The target is an OmpA family protein from the PVC group.

Target sequence: MGESLIIEELDGDHALMERFEDGVRVTDVSFDPVGFRYDSYQIDGAEVGKLNRVADYLRGEGGVNLVVEGHCDERGSREYNMSLGEHRALAVRAYLIGLGVDSARIQTRSYGEEKPIDMGHNDAAWTRNRRGEFALYR

Starting nanobody (numbered sequentially, not by an antibody scheme): EVQLVESGGGLVQPGGSLRLSCTASGMTFRIAMMGWYRQAPGNQRELAATISSNGIRIYADSVKGRFTISRDKNTVYLQMNSLKPEDTAVYYCHLYAYDSSGLSYDYWGQGTQVTVSS

Predicted starting complex, target first:
């Protein structure tokens, strides 16, 4: 089934990445989501420990790849929140690369406001929904 | 094929300034993030600064207030002011992009040396 090496004709600066979701979801380990303040993609210092744990895991598990999934609370337009989710995921990716994770092992997705983990319409629910999640694949 | 052409590194005294540039050529797809990572001897590669297609800028805490990233189409610039010896590193241009089919691409430049020494 697998191929040992197929990249010769793509050598150089080409770095096409297969969609990691096409692989097998890793479910025996999980990581706490990174939280975000309202309307922000900035990673607070209090959240950095979560990213360190993800980075440590990935460096120790060479066969596992990561998708960072960006999410928003319901306030704002769907289009705006798709963009905000994308930037949240990109910020997390940039941080993990800075922690030593190979960039070829991290992809990003945005779900905007479409996949809340708390369906409430209050500050507590919105806080939980503003997040970057970690999906692992092999 | 996509190529990243870097320039602007060099030797500078503490407190000095340098301006890095990186141009992506051969682009047929949407750039999501473009920026700079740096690696000092014996250290892991770390973020310096990166900028999104919408102009959102992300800086490492260690460079905030001293470095400014900017982007003009497929060229990214890093203005580095008030340089310190701890800024000494190889600075790598980095690009993350999507093509029209939604597939992702990740490119690294060859790096440019920045040396800050008295």
């Amino acid at each position: 089934m697998g191929e040992s090496l197929i990249i010769e004709e793509l050598d150089g600066d080409h770095a096409l990445m297969e969609r990691f979701e096409d692989g097998v979801r890793v479910t025996d380990v999980s990581f706490d989501p990174v939280g975000f303040r309202y309307d922000s993609y900035q990673i607070d210092g209090a959240e950095v420990g979560k990213l360190n744990r993800v980075a440590d895991y990935l460096r120790g598990e060479g066969g596992v790849n990561l998708v960072v999934e960006g999410h928003c609370d319901e306030r704002g337009s769907r289009e705006y929140n798709m963009s905000l989710g994308e930037h949240r995921a990109l910020a997390v990716r940039a941080y993990l690369i800075g922690l030593g994770v190979d960039s070829a092992r991290i992809q990003t997705r945005s779900y905007g406001e479409e996949k809340p983990i708390d369906m409430g319409h209050n500050d507590a629910a919105w806080t939980r929904n503003r997040r970057g999640e970690f999906a692992l694949y092999r | 094929e996509v190529q990243l052409v870097e320039s602007g590194g060099g030797l500078v005294q503490p407190g000095g300034s340098l301006r890095l540039s990186c141009t992506a050529s051969g682009m047929t797809f949407r750039i999501a993030m473009m920026g700079w990572y740096r690696q000092a001897p014996g250290n892991q590669r770390e973020l310096a600064a990166t900028i999104s297609s919408n102009g959102i800028r992300i800086y490492a805490d260690s460079v905030k207030g001293r470095f400014t990233i900017s982007r003009d189409k497929n060229t990214v610039y890093l203005q580095m002011n008030s340089l310190k010896p701890e800024d000494t590193a190889v600075y790598y241009c980095h690009l993350y992009a999507y093509d029209s089919s939604g597939l992702s691409y990740d490119y690294w430049g060859q790096g440019t040396q920045v040396t800050v020494s008295s």

All structures and outcomes here are computed predictions, and none has been measured.

Q: In the nanobody's CDR3, Tyr96 rests against target Leu90 and Arg93, and Tyr107 against target Ala15. Does Tyr96Ile + Tyr107Trp leave predicted binding unchanged?

A: No, predicted binding goes down, and no reliable pose emerges. Losing the ring at 96 or adding bulk at 107 could be responsible. The starting sequence remains the working design, which is replaced only when a variant improves on it.

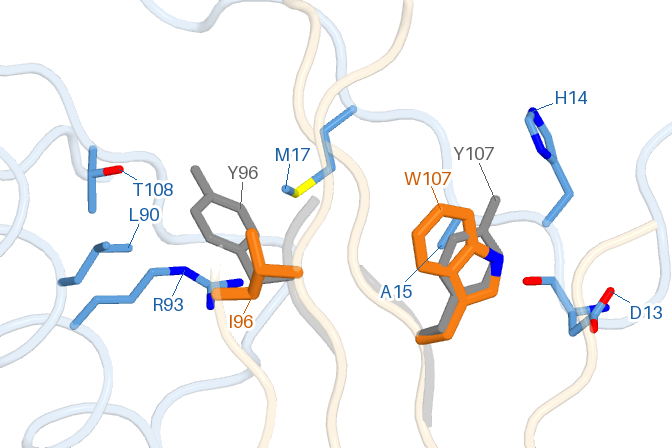
Tyr96Ile + Tyr107Trp overlaid on the earlier pose, with old side chains gray, new ones orange, and target residues such as Ala15, Leu90 and Arg93 blue. Dashes in these pictures mark polar contacts in a single prediction; only those that persist from model to model count as bonds in the text.

Q: In CDR3, Tyr105 leans on target Leu16, while Asp106 forms a salt bridge with target Arg93 and a hydrogen bond with target Ser103. Is Tyr105Phe + Asp106Glu tolerated without loss of predicted affinity?

A: No, predicted affinity is lost, and the binder cannot be placed with confidence. Glutamate keeps the charge but reaches farther, which may spoil the polar contacts, though the missing tyrosine hydroxyl could also matter.

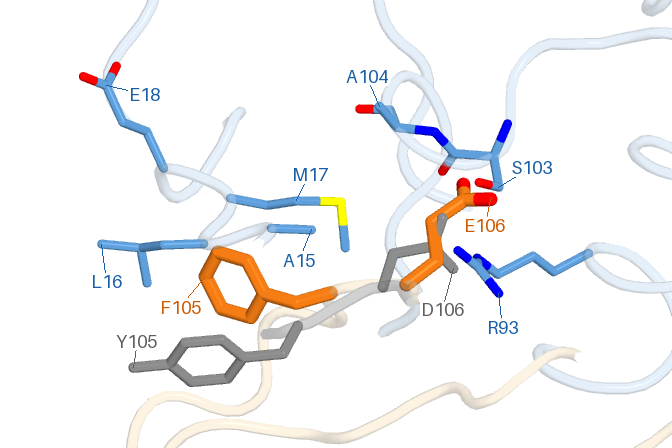
Tyr105Phe + Asp106Glu overlaid on the earlier pose, near target Leu16, Arg93 and Ser103.

Q: Ser52 in CDR2 hydrogen-bonds to target His87, and Tyr96 lies against target Leu90 and Arg93. Is Ser52Tyr + Tyr96Glu predicted to bind more strongly or more weakly than the working design?

A: More weakly in the prediction, with no dependable pose. A ring may crowd position 52, or a charge may sit poorly beside target Leu90 despite the nearby arginine.

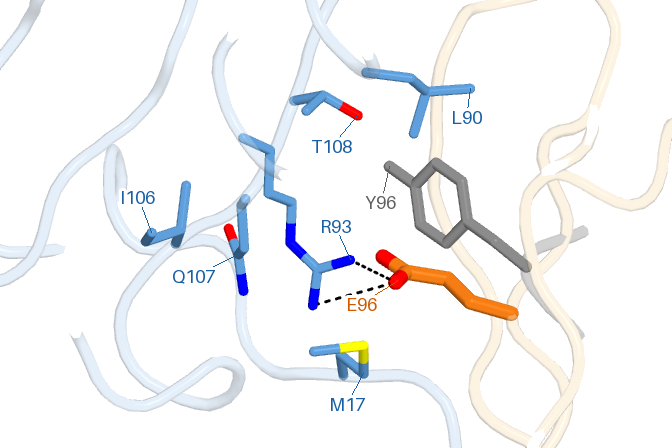
Tyr96Glu with target Leu90, Arg93 and Thr108.

Q: Ala32 in CDR1 touches target Leu90, and Ile56 in CDR2 sits against target Tyr41 and His87. Does Ala32Lys + Ile56Val leave predicted binding unchanged?

A: No, predicted binding goes up, and this becomes the working design. The pose shifts: Val56 keeps the isoleucine's partners, Lys32 just reaches target Glu86, and binder Leu103 gains contact with target Met17. Charge attraction or a better fit of the smaller valine may help, but neither mutation is tested alone.

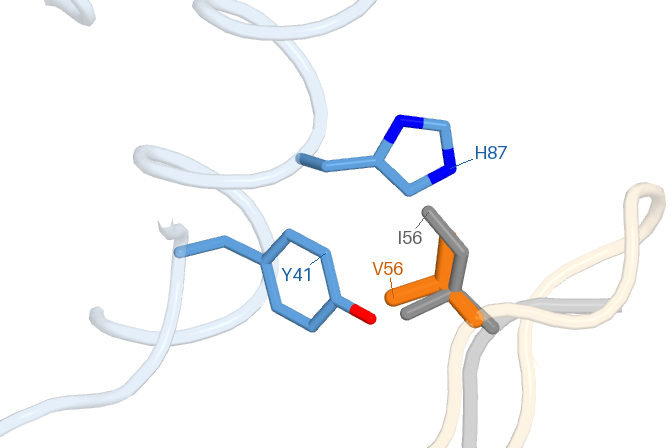
Ile56Val with target Tyr41 and His87.

Q: Ile31 in CDR1 has no consistent target contact, and Arg57 in CDR2 hydrogen-bonds through its backbone to target Gln42. Is Ile31Val + Arg57Glu tolerated without loss of predicted affinity?

A: Yes, and predicted affinity even improves, so both mutations are carried forward. The pose moves, yet Val31 still lacks a stable partner and Glu57 keeps the same backbone bond. These contacts do not explain the gain.

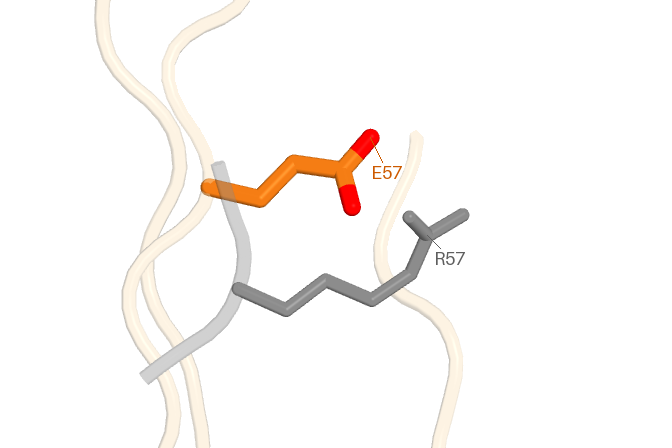
Arg57Glu, with no target residue near enough to draw.

Q: Binder Glu57 now supplies that backbone bond to target Gln42. Is Glu57Ile predicted to be a stronger or weaker binder than the working design?

A: Weaker, as modelled. Ile57 only grazes target Tyr41 and Gln42, and in the shifted pose binder Tyr59 loses its backbone hydrogen bond to target Tyr95. Arginine and glutamate both support the Gln42 bond, so a branched, nonpolar side chain may seat this stretch less well.

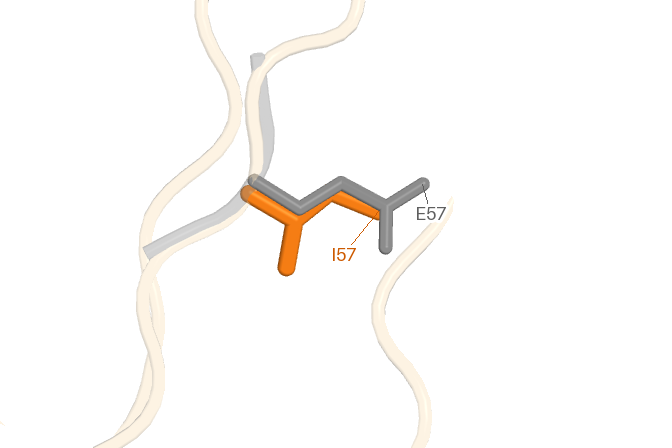
Glu57Ile, with no target residue within drawing range.

Q: In CDR3, Leu103 touches target Met17, and Asp106 bonds to target Arg93 and Ser103. Does Leu103Trp + Asp106Gln leave predicted binding unchanged?

A: No, predicted binding drops sharply, and no trustworthy pose is found. Glutamine removes the charge behind the salt bridge and lengthens the side chain, a plausible cause, although the bulky tryptophan may share the blame.

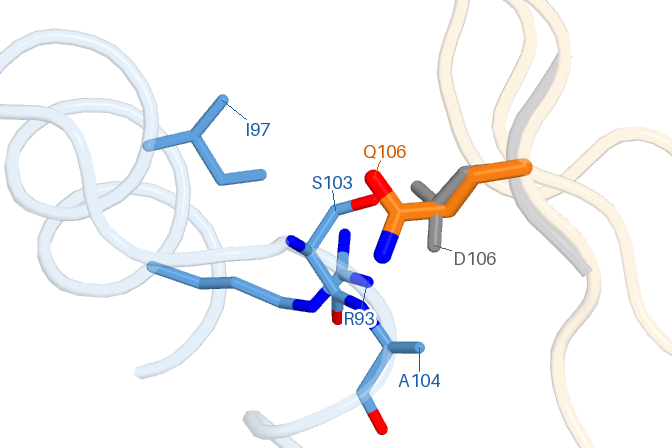
Asp106Gln overlaid on the earlier pose, near target Arg93 and Ser103.

Q: Binder Tyr96 still presses against target Leu90 and Arg93, both in a helix. Is Tyr96Asn tolerated without loss of predicted affinity?

A: Yes, and predicted affinity improves greatly, making this the working design. Asn96 hydrogen-bonds to target Arg93 and Ser103. As the binder resettles, its Arg45 bonds to the backbone of target Gly98, its Glu57 backbone bonds to target Tyr41, and its Ile58 reaches target Leu90. Binder Met33, Leu47 and Ser52 let go of target Leu90, Ala94 and His87, respectively.

A small, neutral amide probably suits this spot because it can both donate and accept hydrogen bonds. The isoleucine and glutamate tried earlier cannot do both, though each came with a second mutation.

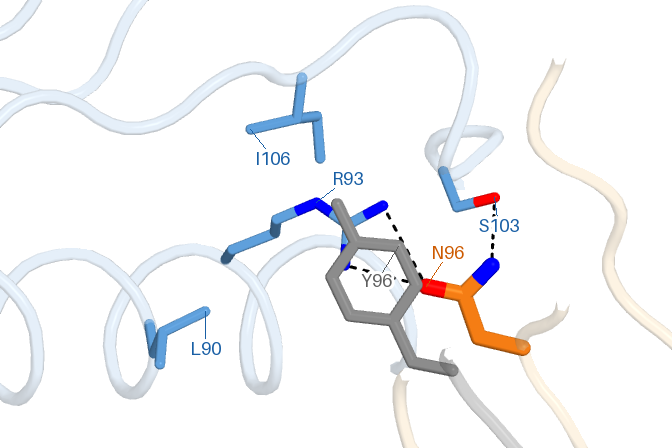
Tyr96Asn with target Leu90, Arg93 and Ser103.

Q: Ile58 in CDR2 nestles among target Tyr41, Leu90 and Ala91, while Tyr98 in CDR3 has no lasting contact. Is Ile58Val + Tyr98Phe predicted to bind more strongly or more weakly than the working design?

A: Far more weakly in the prediction. In an altered pose, Val58 touches target Ala91 and Tyr95, and Phe98 meets target Asp13. Binder Arg45 loses its hydrogen bonds to the backbone of target Ile97 and Gly98, and binder Asp61 its backbone bond to target Tyr95. Shortening residue 58 may unseat the binder, but this pair cannot establish that.

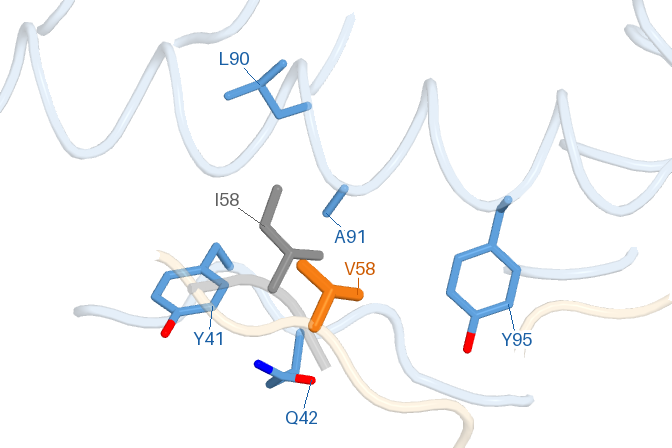
Ile58Val with target Tyr41, Leu90, Ala91 and Tyr95.

Q: Binder Glu57 bonds through its backbone to target Tyr41, and binder Tyr98 has no regular partner. Does Glu57Ile + Tyr98Phe leave predicted binding unchanged?

A: No, predicted binding falls steeply. Ile57 keeps the backbone bond, Phe98 finds no partner, and binder Tyr37 gains packing against target Ala94. However, binder Arg45, Asp61 and Asp106 lose contacts with target Ile97, Tyr95 and Ser103, respectively. Glu57Ile hurt by itself earlier, so it probably contributes, while the share of Tyr98Phe is unknown.

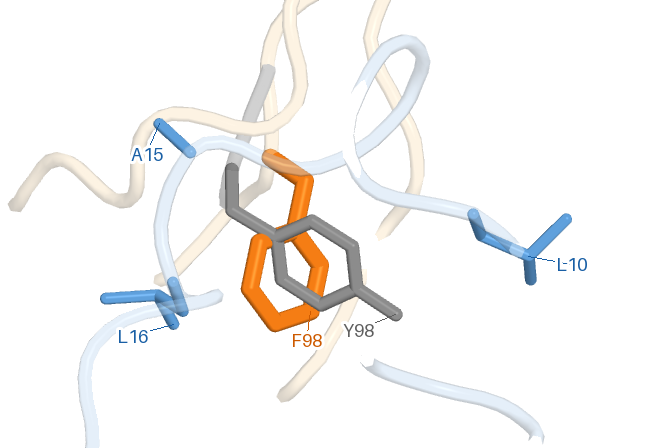
Tyr98Phe with target Leu10, Ala15 and Leu16.

Q: Ser101 in CDR3 only brushes target Met17. Is Ser101Asn tolerated without loss of predicted affinity?

A: Yes, predicted affinity is about the same, so the working design keeps its serine. Asn101 skims target Leu16 and Met17. A peripheral position like this probably cares little which small polar residue fills it.

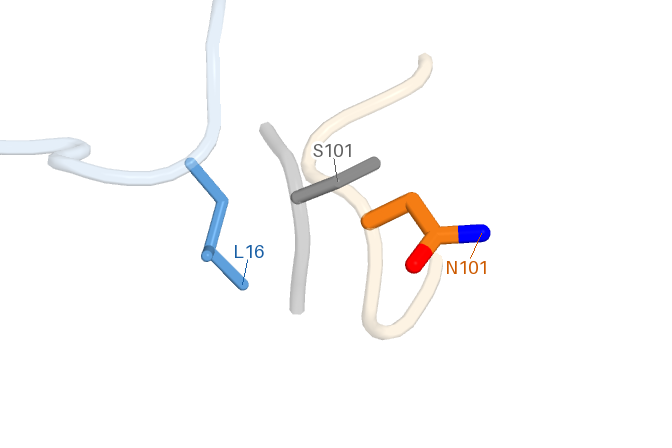
Ser101Asn beside target Leu16.

Q: Thr50 in CDR2 grazes target Ala94. Binder Asp106 now hydrogen-bonds to the side chain and backbone of target Ser103, close to the like charge of target Asp102. Is Thr50Asn + Asp106Glu predicted to be a stronger or weaker binder than the working design?

A: Much weaker, as modelled, with no credible pose. Every design that lengthens residue 106 has this problem, suggesting that aspartate's short reach matters. Each also carries another mutation, so the inference is tentative.

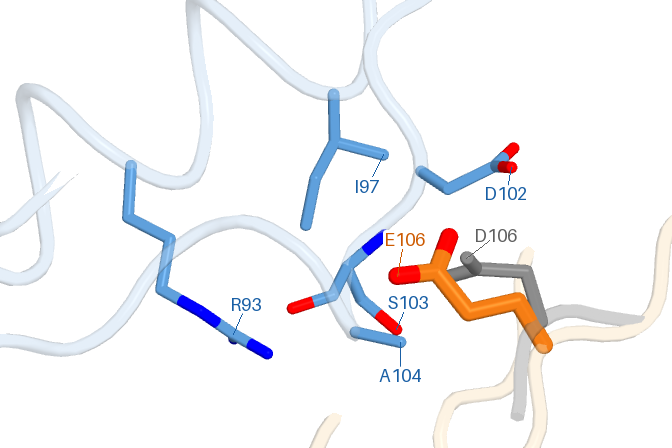
Asp106Glu overlaid on the earlier pose, near target Arg93, Asp102 and Ser103.

Q: Binder Ile58 spans target Tyr41, in a loop, and the helical Leu90 and Ala91. Does Ile58Val alone leave predicted binding unchanged?

A: No, predicted binding goes down a long way. Valine touches the same residues, but the pose shifts. Binder Arg45, Val56 and Asp61 lose contacts with target Ile97, Tyr41 and Asp44, respectively, while binder Phe29 and Asn74 pick up target Ile6. Isoleucine's extra carbon probably fills this hydrophobic patch in a way that keeps the surrounding contacts aligned.

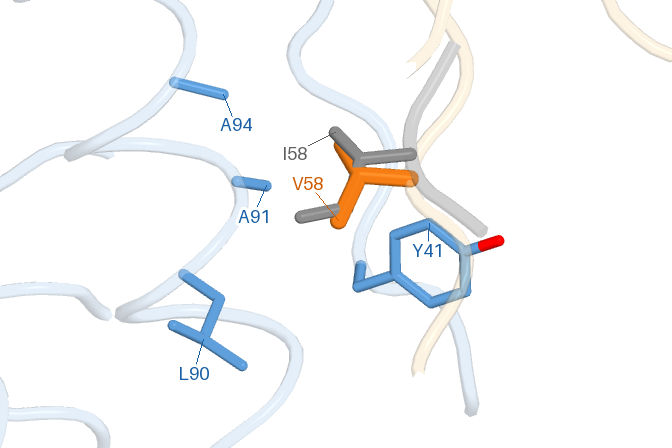
Ile58Val with target Tyr41, Leu90, Ala91 and Ala94.

Q: Leu103 in CDR3 rests on target Met17, a loop residue. Is Leu103Phe tolerated without loss of predicted affinity?

A: Yes, predicted affinity is essentially unchanged, and the mutation is not kept. Phe103 lies against target Ala104 instead, while binder Asn74 and Tyr98 gain contact with target Ile6 and Leu16, respectively. One hydrophobic contact seems to substitute for another, and the additional touches bring no evident benefit.

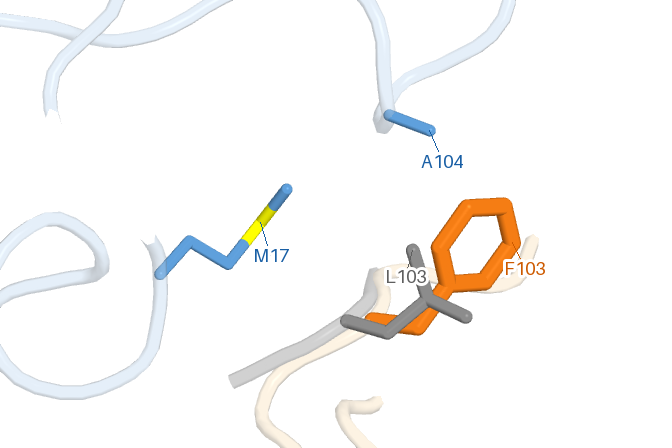
Leu103Phe with target Met17 and Ala104.

Q: The backbone of binder Glu57 bonds to target Tyr41, and binder Ile58 contacts target Tyr41, Leu90 and Ala91. Is Glu57Ile + Ile58Val predicted to bind more strongly or more weakly than the working design?

A: Far more weakly in the prediction, and the pose is too uncertain to read. Each mutation is harmful alone, and moving the isoleucine one place along apparently cannot restore its packing.

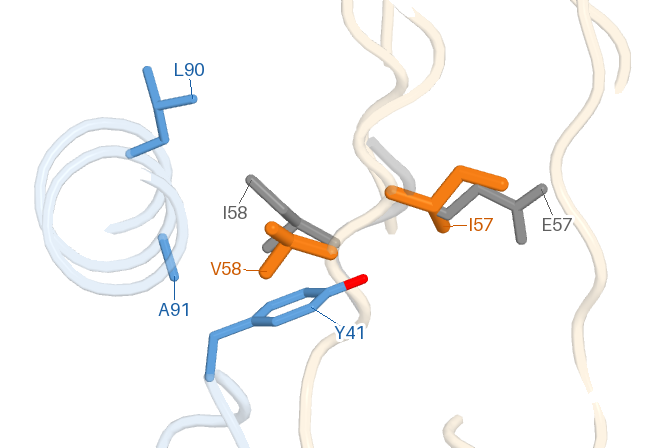
Glu57Ile + Ile58Val overlaid on the earlier pose, near target Tyr41, Leu90 and Ala91.

Q: Ser53 in CDR2 lies at the fringe of target Glu9 and Leu10. Does Ser53Arg leave predicted binding unchanged?

A: Yes, predicted binding is about level, and the working design stands. Arg53 settles against target Glu8, but binder Arg71 loses its salt bridge to target Glu9. An extra positive charge might seem suited to this acidic loop, yet the gain and loss appear to cancel.

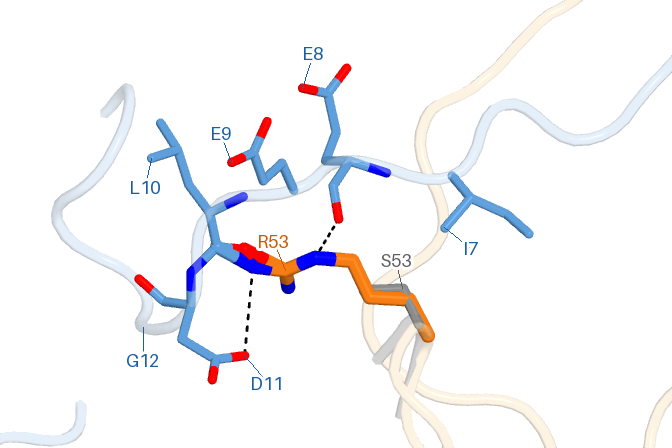
Ser53Arg with target Glu8, Glu9, Leu10 and Asp11.

Q: Binder Ser52 now has no stable contact, while binder Ile58 sits against target Tyr41, Leu90 and Ala91. Is Ser52Ile + Ile58Val tolerated without loss of predicted affinity?

A: No, much predicted affinity is lost. In a shifted pose, Ile52 takes up target Leu90, and Val58 merely brushes target Tyr95. Binder Asp106 regains its salt bridge to target Arg93, but binder Arg30, Arg45 and Asp61 lose contacts with target Leu10, Gly98 and Tyr95, respectively. Covering Leu90 from another position does not seem to make up for shortening residue 58.

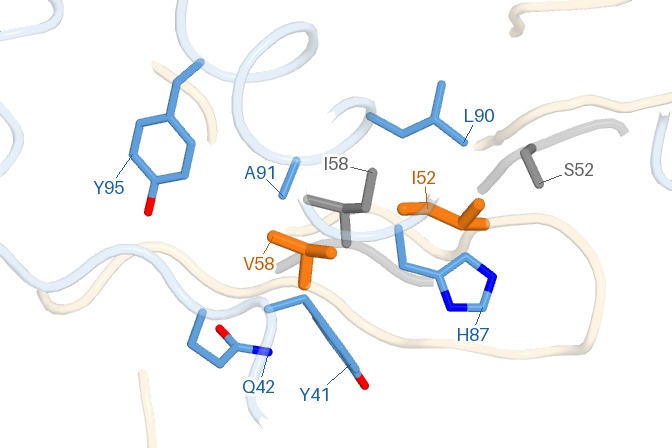
Ser52Ile + Ile58Val with target Tyr41, His87, Leu90 and Tyr95.

Q: Arg30 in CDR1 leans on target Leu10, and binder Ile58 on target Tyr41, Leu90 and Ala91. Is Arg30Ser + Ile58Val predicted to be a stronger or weaker binder than the working design?

A: Much weaker, as modelled, and no reliable pose emerges. Ile58Val alone causes a large drop, so the cost of removing the long arginine cannot be judged.

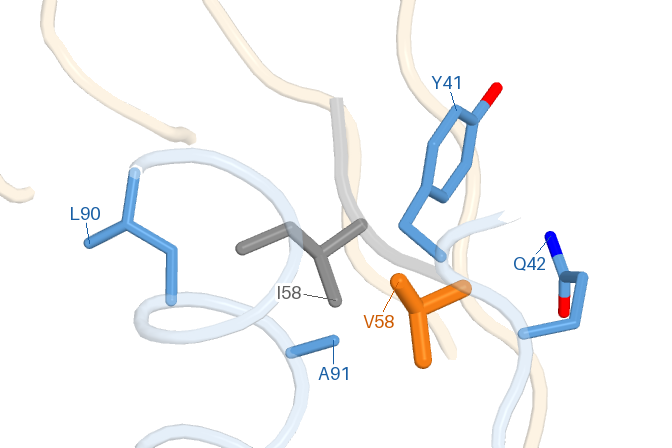
Ile58Val with target Tyr41, Gln42, Leu90 and Ala91.

The best design overall carries Ile31Val + Ala32Lys + Ile56Val + Arg57Glu + Tyr96Asn. It is predicted to bind far better than the starting nanobody, with a confidently modelled interface.

Final sequence: EVQLVESGGGLVQPGGSLRLSCTASGMTFRVKMMGWYRQAPGNQRELAATISSNGVEIYADSVKGRFTISRDKNTVYLQMNSLKPEDTAVYYCHLNAYDSSGLSYDYWGQGTQVTVSS

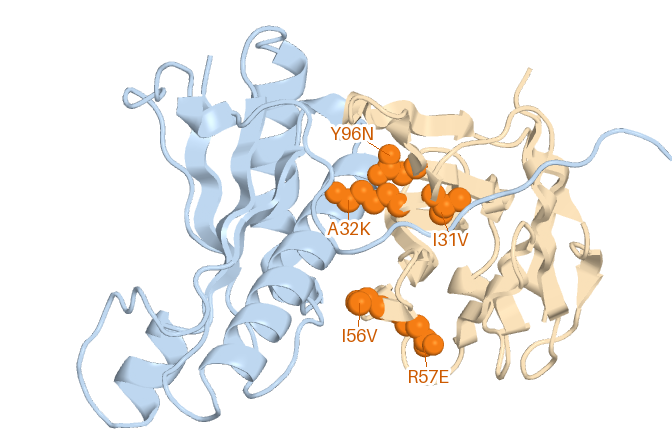
The whole final complex, with the target pale blue, the binder pale orange, and side chains that differ from the start as orange spheres.

On this target, the predictions favor a binder that pairs close hydrophobic packing with short polar side chains. The clearest preferences are isoleucine at binder position 58, against target Tyr41, Leu90 and Ala91, and asparagine at 96, bonding to target Arg93 and Ser103. Glutamate at 57 fares better than isoleucine, and valine at 56 covers target Tyr41 and His87. Aspartate at 106, bonded to target Ser103, looks worth keeping, though it is never changed alone.

The modelled interface also draws on the binder's framework. Tyr37 and Trp108 lay aromatic rings against target Ile97, and Arg45 bonds to the backbone of target Ile97 and Gly98. CDR1 lies along the target loop from Leu5 to Leu10. These framework residues are never mutated, but Arg45 loses backbone bonds in several much poorer designs.

Binder positions 53, 101 and 103 accept arginine, asparagine and phenylalanine, respectively, with no predicted gain. The predictions argue against shortening 58 to valine, placing isoleucine at 57 and, less certainly, lengthening 106.